Nanobody variants against the BRCT domain of Nitrosomonas europaea DNA ligase

The surface covered by this nanobody lies on the BRCT domain of DNA ligase from Nitrosomonas europaea. It consists of an extended loop, the helices on either side of it, and the end of a neighboring strand with the loop that follows. All structures and binding effects described here are computed, and none has been measured.

Target sequence: RTNLAVPGKTFVLTGTLPTMTRDQAKNRIEQQGGKVTGSVSSATSYVVAGSDPGSKYARAIELGIPVLDEDQLLSLLRDTSSSE

Starting nanobody: EVQLVESGGGLVQPGGSLRLSCAASGRISSGNSMAWYRQAPGKGRELVAGIDGYGRTTYADSVKGRFTISRDNAKNTLYLQMNSLRPEDTAVYYCAASRGLIALYYLRDEKVFAYWGQGTLVTVSS

Predicted starting complex, target first:
Amino acid sequence: RTNLAVPGKTFVLTGTLPTMTRDQAKNRIEQQGGKVTGSVSSATSYVVAGSDPGSKYARAIELGIPVLDEDQLLSLLRDTSSSE
Amino acid sequence: EVQLVESGGGLVQPGGSLRLSCAASGRISSGNSMAWYRQAPGKGRELVAGIDGYGRTTYADSVKGRFTISRDNAKNTLYLQMNSLRPEDTAVYYCAASRGLIALYYLRDEKVFAYWGQGTLVTVSS
Repeated sequence: RTNLAVPGKTFVLTGTLPTMTRDQAKNRIEQQGGKVTGSVSSATSYVVAGSDPGSKYARAIELGIPVLDEDQLLSLLRDTSSSE
Repeated sequence: EVQLVESGGGLVQPGGSLRLSCAASGRISSGNSMAWYRQAPGKGRELVAGIDGYGRTTYADSVKGRFTISRDNAKNTLYLQMNSLRPEDTAVYYCAASRGLIALYYLRDEKVFAYWGQGTLVTVSS
């Protein structure tokens, strides 16, 4: 039994994260039930932006998609246990 | 429809204090990130303070220790407590809100804010 922090949530990663690679962030998200996709749409749950984010960040702002930094991503992945 | 209405500006002597309020209406909730920006005469608009949907705050270096941003989610109102005011704090102060949650780091980018108030003038002068 595993309590997933982000079951069914779709993420887009952009820019350079301060403490981890995109592959590491993707693995963390997937371990908690999320999915990482390559483009931002109205169905996207979160965009995780690092330094020098590109068009995906701009698209997220345009669509009103929540934009997280790495610290907020890590908090999201840590703080959403409901099994307790 | 979203409206942001600032109040609390005015004339104050150096060393004085003011408290700005921003009443939000419409689709603004605790999940939206909000900020105070200011624009001094002849200068660009700059971030003063920001608050995200988790209550985390950020401040411009020039106001740290003197200004405090806070938010009353029950009243849907954003505040800026300004203490130890200096002449260089003279500016029009704007309330701003994003469409969704925006991380603190990005609140320094004006483009993240979809909604802006009309501004309230703060003048710090003898």

Residues are numbered sequentially along each chain, without an antibody numbering scheme. In the starting model, CDR3 residues Leu101 and Ala103 form backbone hydrogen bonds with the backbone of target Val67, while Ile102 and Tyr106 pack against that valine. Binder Arg99, Asp109 and Val112 meet target Gly64, Tyr57 and Ile61, respectively, and CDR2 residues Asp52 and Tyr54 contact target Gln72. Every edit is in the binder, and each mutant is compared with its parent, the best design up to that point.

The first mutant combines p.Ala103Gly and p.Val112Leu. Besides its backbone bond, Ala103 lies against target Leu68 and Asp69, while Val112 rests on target Ile61. The pair is predicted to impair binding, and no reliable pose emerges. Glycine may loosen the loop, or leucine may fit poorly against the helix, but the two effects cannot be separated.

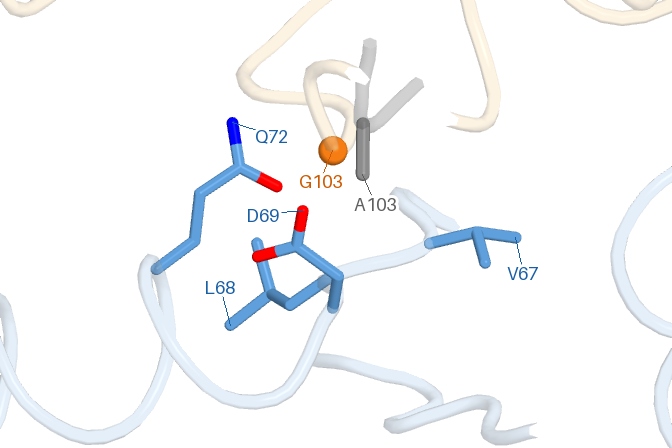
Close-up of p.Ala103Gly, with the old side chain in gray, the new residue in orange, and target Val67, Leu68, Asp69 and Gln72 in blue. These views use one predicted model apiece and draw its polar contacts as dashes; some don't hold up in repeat predictions, and the text doesn't count them.

The edit p.Ala103Asp puts a carboxylate in place of the methyl group beside target Leu68 and Asp69. It is computed to be unfavorable. The binder's placement is uncertain, though crowding and repulsion from target Asp69 are plausible causes.

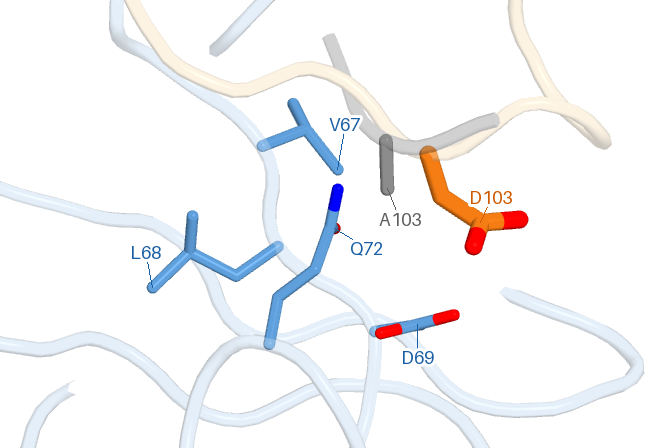
The edit p.Ala103Asp beside target Val67, Leu68, Asp69 and Gln72.

In p.Ile102Leu, the side chain that presses on target Val67 is exchanged for its isomer. The mutant is inferior by the score and has no dependable model of the complex. Because size and hydrophobicity hardly change, the shape of isoleucine probably matters here.

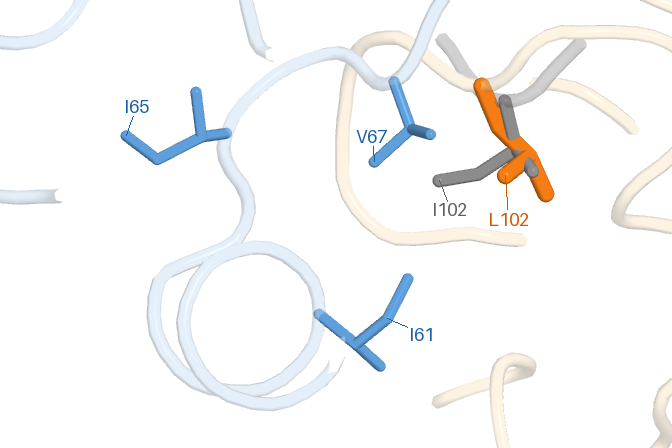
The p.Ile102Leu mutant laid onto the parent's pose, with target Ile61, Ile65 and Val67.

Two tryptophans enter with p.Arg99Trp and p.Ala103Trp, replacing an arginine that touches target Gly64 and the alanine against target Leu68 and Asp69. Together they are expected to reduce affinity. The new contacts cannot be assigned. An indole may be too large where the two backbones meet, although the loss of Arg99 could also contribute.

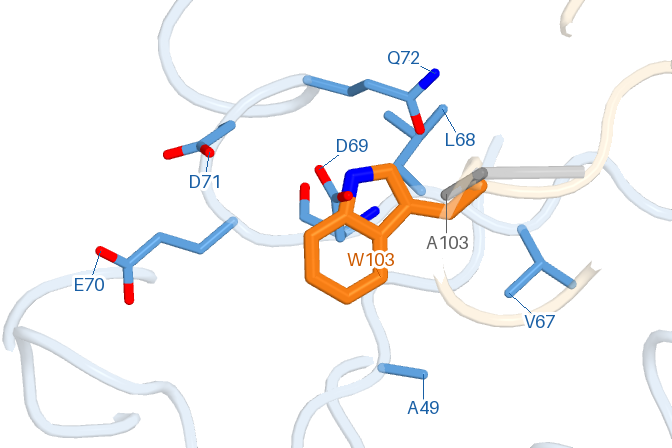
The edit p.Ala103Trp, superposed on the parent's pose, with target Ala49 and Val67 through Gln72.

The edit p.Leu101Val shortens a residue whose backbone pairs with target Val67. It is predicted to destabilize the complex, and the pose is left unresolved. Valine branches close to the backbone and has less reach, either of which might suit this position poorly.

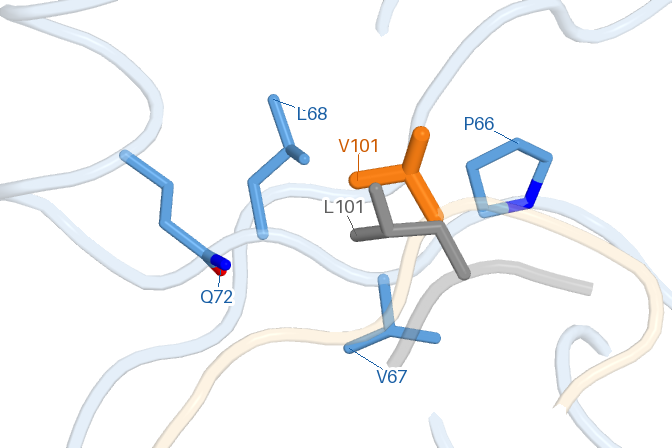
The edit p.Leu101Val with target Pro66, Val67, Leu68 and Gln72.

Binder Leu104, which only grazes target Asp69, becomes aromatic in p.Leu104Tyr. Predicted binding is essentially unchanged, and the parent is retained. Tyrosine makes the same marginal contact, suggesting that this side chain contributes little to the interface.

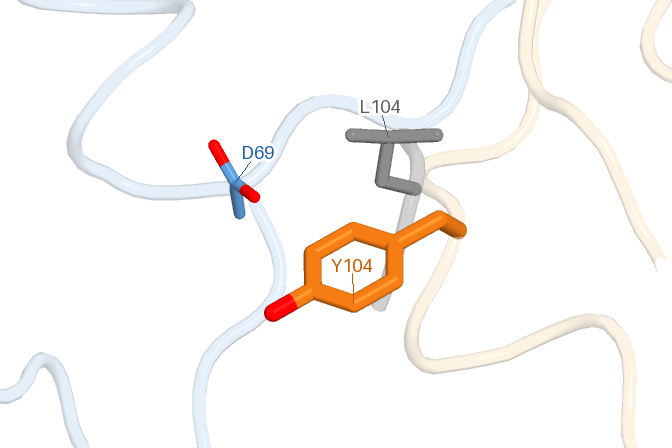
The edit p.Leu104Tyr near target Asp69.

With p.Val112Lys, a long, charged side chain replaces the valine on target Ile61. The mutant is about level with the parent by the score and is not carried forward. The binder adopts a different pose, in which Lys112 hydrogen-bonds to the backbone of target Gly64. The tie may therefore reflect an alternative arrangement, and it does not show that lysine fits the original one.

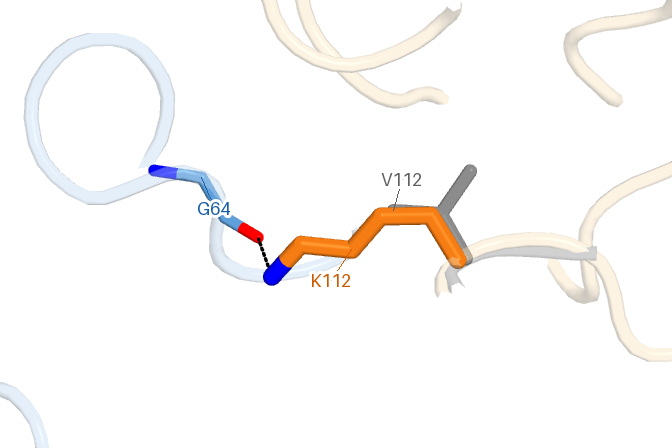
The edit p.Val112Lys and target Gly64, with the parent laid onto the new pose.

The edit p.Tyr106Phe removes a hydroxyl group. Binder Tyr106 hydrogen-bonds to the backbone of target Ala49 and Gly50 and sits among target Ala49, Tyr57 and Val67. The change is predicted to improve binding, and this mutant becomes the parent. Phenylalanine keeps the packing without the hydrogen bonds, so those bonds may not have repaid the cost of taking the hydroxyl out of water.

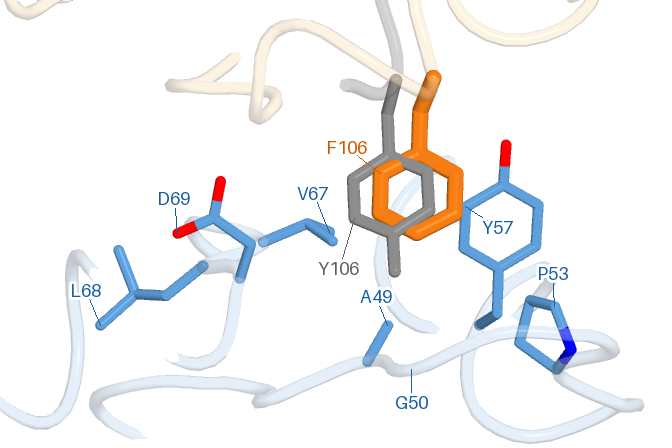
The edit p.Tyr106Phe among target Ala49, Gly50, Pro53, Tyr57 and Val67.

On the Phe106 background, p.Val112Tyr places a ring where valine meets target Ile61. This is computed to be strongly unfavorable. No trustworthy pose is obtained, but a large, rigid side chain is probably hard to accommodate against the helix.

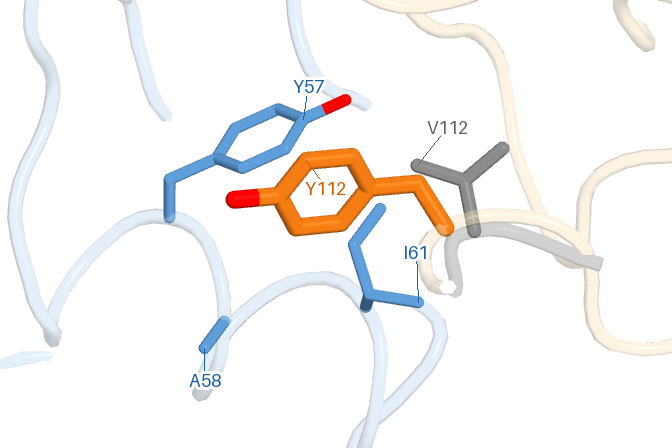
The edit p.Val112Tyr with target Tyr57, Ala58 and Ile61.

The edit p.Phe106Trp enlarges the ring lying against target Ala49, Tyr57 and Val67. It is expected to enhance affinity and is carried forward. Tryptophan keeps those contacts, extends to target Gly50, Pro53 and Asp69, and hydrogen-bonds to the backbone of Ala49. Elsewhere, binder Tyr54 reaches target Leu68, and binder Tyr105 gains packing and a backbone hydrogen bond with target Asp69. The indole appears to fill this site more completely while offering a suitably placed donor.

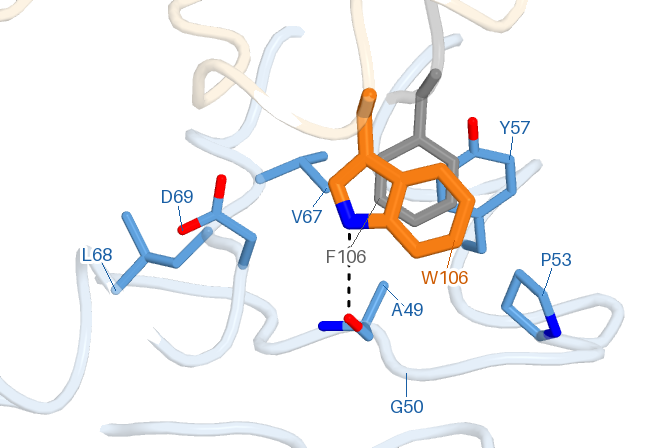
The edit p.Phe106Trp among target Ala49, Gly50, Pro53, Tyr57, Val67 and Asp69.

The next mutant carries p.Ala103Tyr and p.Lys111Trp. Ala103 adjoins target Val67, Leu68 and Asp69, whereas Lys111 scarcely reaches target Ile61. The combination is far inferior by the score, and the binder cannot be placed with confidence. Bulk at position 103 is a reasonable suspect, but neither edit is tested alone.

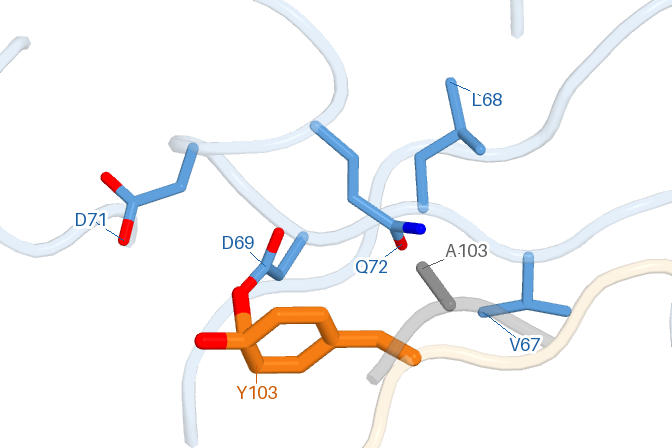
The edit p.Ala103Tyr with target Val67, Leu68, Asp69, Asp71 and Gln72.

In p.Tyr105Thr, a small polar residue replaces the tyrosine that leans on target Asp69 and bonds to it through the backbone. The edit is predicted to impair binding. Threonine hydrogen-bonds to Asp69, but the packing disappears. Binder Tyr54 also loses contact with target Leu68 and Gln72, and binder Arg56 loses a salt bridge to Asp69, so the ring may help to seat CDR2.

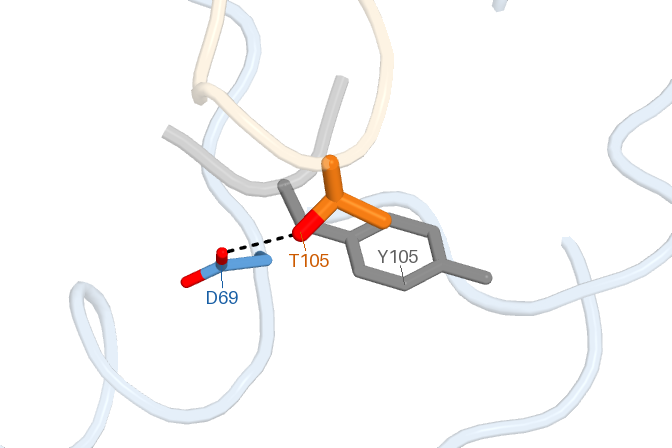
The edit p.Tyr105Thr beside target Asp69.

The edit p.Ala103Lys brings a positive charge to the alanine site next to target Leu68 and Asp69. A large reduction in affinity is expected, and the model gives no reliable contacts. Since both aspartate and lysine are unfavorable beside this acidic residue, limited room is a likelier common explanation than the sign of the charge.

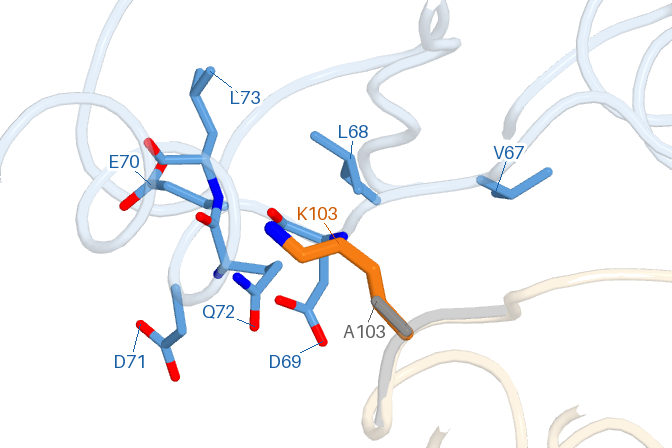
The p.Ala103Lys mutant laid onto the parent's pose, with target Val67 through Leu73.

The edit p.Leu101Tyr alters a residue that, in the current parent, touches target Pro66 and pairs with the backbone of target Val67. It is predicted to stabilize the complex, giving a new parent. Tyrosine preserves both interactions, adds packing against target Leu68 and Gln72, and hydrogen-bonds to Gln72. Its longer reach and polar tip apparently outweigh the loss of the binder Tyr54 contact with Leu68 and the binder Arg56 salt bridge to target Asp69.

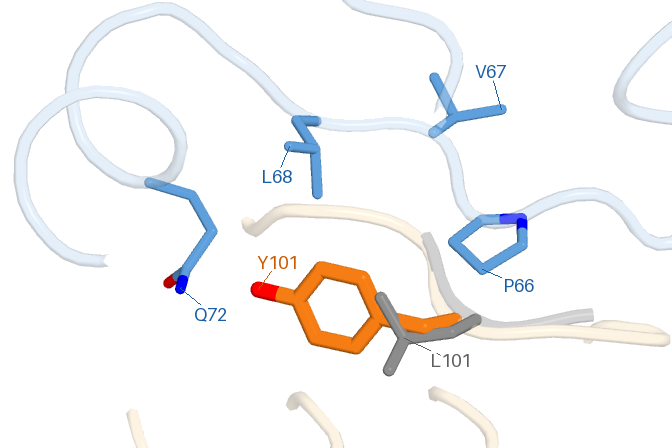
The edit p.Leu101Tyr with target Pro66, Val67, Leu68 and Gln72.

The edits p.Tyr54His and p.Gly100Gln change CDR2 and CDR3 together. Tyr54 rests on target Gln72, and Gly100 makes only glancing contact with target Gly64. The mutant is superior by the score, and both edits are kept. His54 hardly meets Gln72, while Gln100 hydrogen-bonds to the backbone of target Ala60 and Ile65 and lies along target Gly64, Ile65 and Pro66. Binder Arg99 gains a bond to the backbone of target Ile61, and binder Tyr101 loses its contact with Pro66. Glutamine's amide plausibly suits the exposed backbone at the helix end, although the gain cannot be assigned to either edit alone.

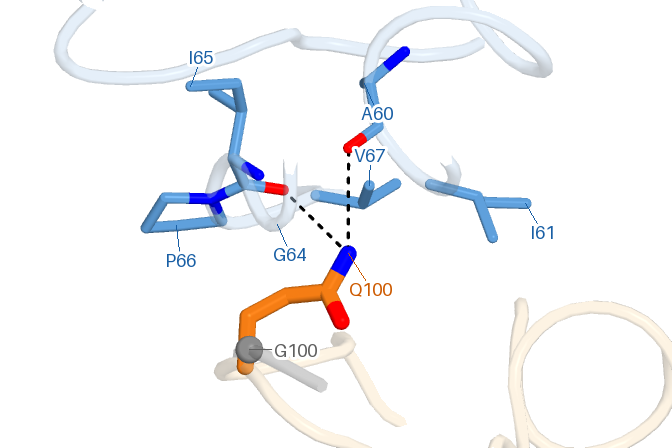
The edit p.Gly100Gln with target Ala60, Ile61, Gly64, Ile65 and Pro66.

Pairing p.Gln100Met with p.Val112Tyr removes the amide bonded to target Ala60 and Ile65 and enlarges the residue on target Ile61. The pair is predicted to destabilize the complex severely, with no well-defined pose. Tyr112 was already strongly unfavorable in an earlier parent, so the result says little about methionine itself.

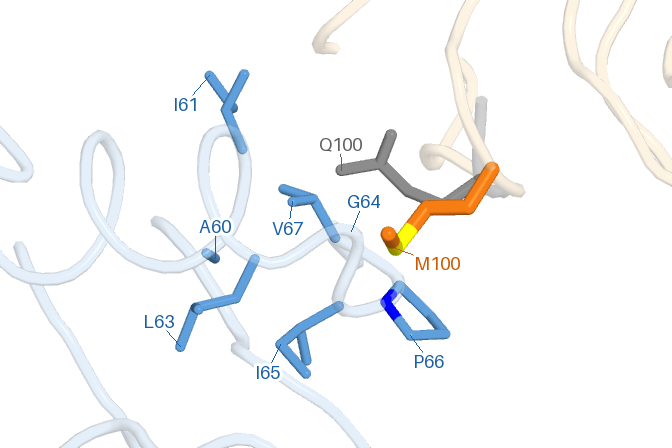
The edit p.Gln100Met, superposed on the parent's pose, with target Ala60, Ile61 and Leu63 through Val67.

The edit p.Val112Ile adds a single carbon to the side chain against target Ile61. It is computed to be unfavorable. Isoleucine still meets Ile61, and binder His54 gains a hydrogen bond to target Gln72, so the contacts do not account for the result.

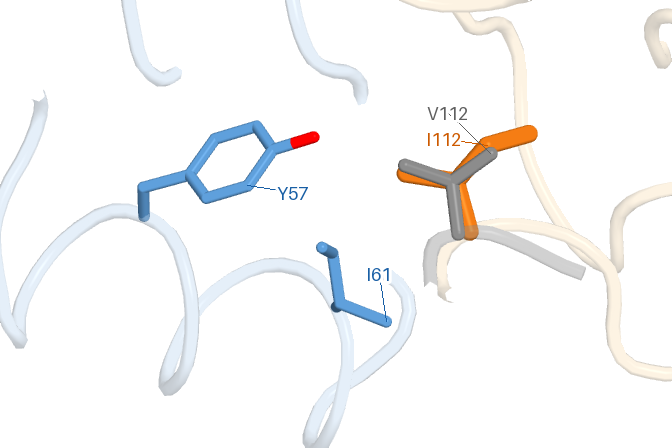
The edit p.Val112Ile with target Tyr57 and Ile61.

In the mutant bearing p.Gln100Leu and p.Ala103Tyr, the residues replaced are the glutamine bonded to target Ala60 and Ile65 and the alanine paired with target Val67. Binding is predicted to be greatly impaired, and the geometry of the complex is uncertain. Leucine cannot make the amide's hydrogen bonds and tyrosine may crowd the paired backbones, so either or both could be responsible.

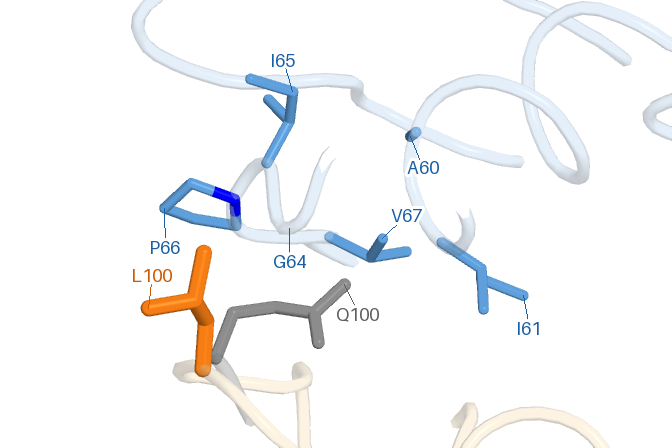
The edit p.Gln100Leu, superposed on the parent's pose, with target Ala60, Ile61 and Gly64 through Val67.

The edit p.Ile102Tyr substitutes a ring for the isoleucine on target Val67. By the score, this mutant is markedly inferior. Tyrosine touches target Ile61 as well as Val67, and binder His54 and Arg56 gain contacts around target Gln72 and Asp69. However, binder Arg99 and Gln100 lose their hydrogen bonds to the backbone of target Ala60, Ile61 and Ile65. The ring may displace this part of CDR3 from the helix end, at a cost the added contacts do not recover.

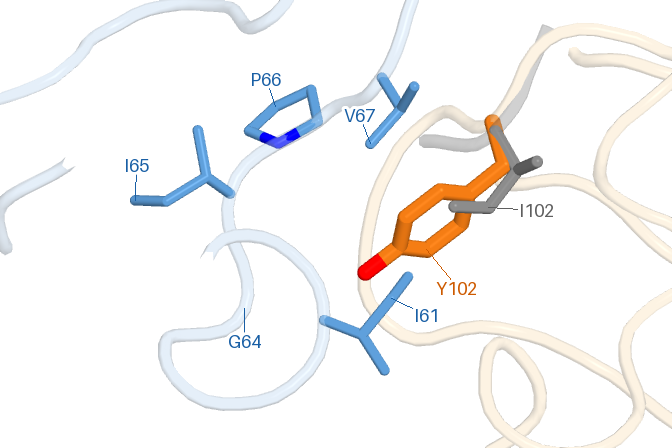
The edit p.Ile102Tyr with target Ile61, Gly64, Ile65, Pro66 and Val67.

The best design overall carries p.Tyr54His, p.Gly100Gln, p.Leu101Tyr and p.Tyr106Trp. It is far superior to the starting nanobody by the score, and its interface is predicted with confidence.

Final nanobody: EVQLVESGGGLVQPGGSLRLSCAASGRISSGNSMAWYRQAPGKGRELVAGIDGHGRTTYADSVKGRFTISRDNAKNTLYLQMNSLRPEDTAVYYCAASRQYIALYWLRDEKVFAYWGQGTLVTVSS

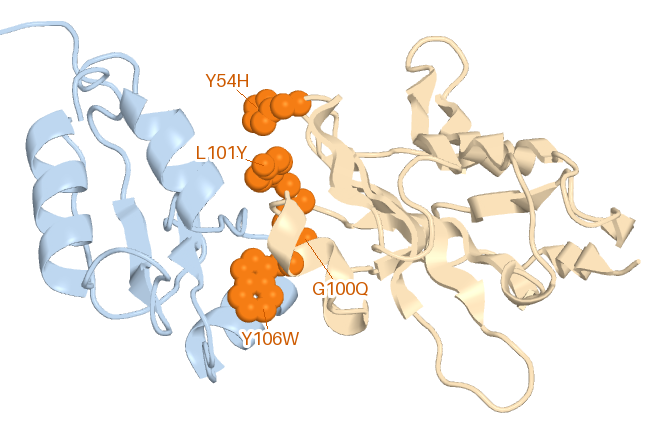
The whole final complex, with the target in pale blue, the binder in pale orange, and side chains that differ from the start as orange spheres.

For this target, the predictions favor a CDR3 that pairs with the backbone of target Val67 through binder positions 101 and 103. Large aromatic residues are favored at two sites: tryptophan at 106, among target Ala49, Pro53, Tyr57 and Val67, and tyrosine at 101, reaching target Leu68 and Gln72. Tyrosine is also preferred to threonine at 105, against target Asp69. Polar side chains complete the modelled interface. Binder Arg99 and Gln100 bond to the backbone around the helix end, with Gln100 favored as part of a pair with His54. Binder Asp109 bonds to target Tyr57, and binder Arg56 to target Gln72 and Ser75.

Elsewhere in the binder, the predictions favor compact nonpolar residues of a particular shape: isoleucine at 102, alanine at 103 and, in this pose, valine at 112. Position 104 accepts either leucine or tyrosine. The changes to avoid are charge or bulk at 103, a shorter branched residue at 101, altered branching or a ring at 102, larger hydrophobic residues at 112, and extra packing that comes at the expense of the hydrogen bonds at the helix end.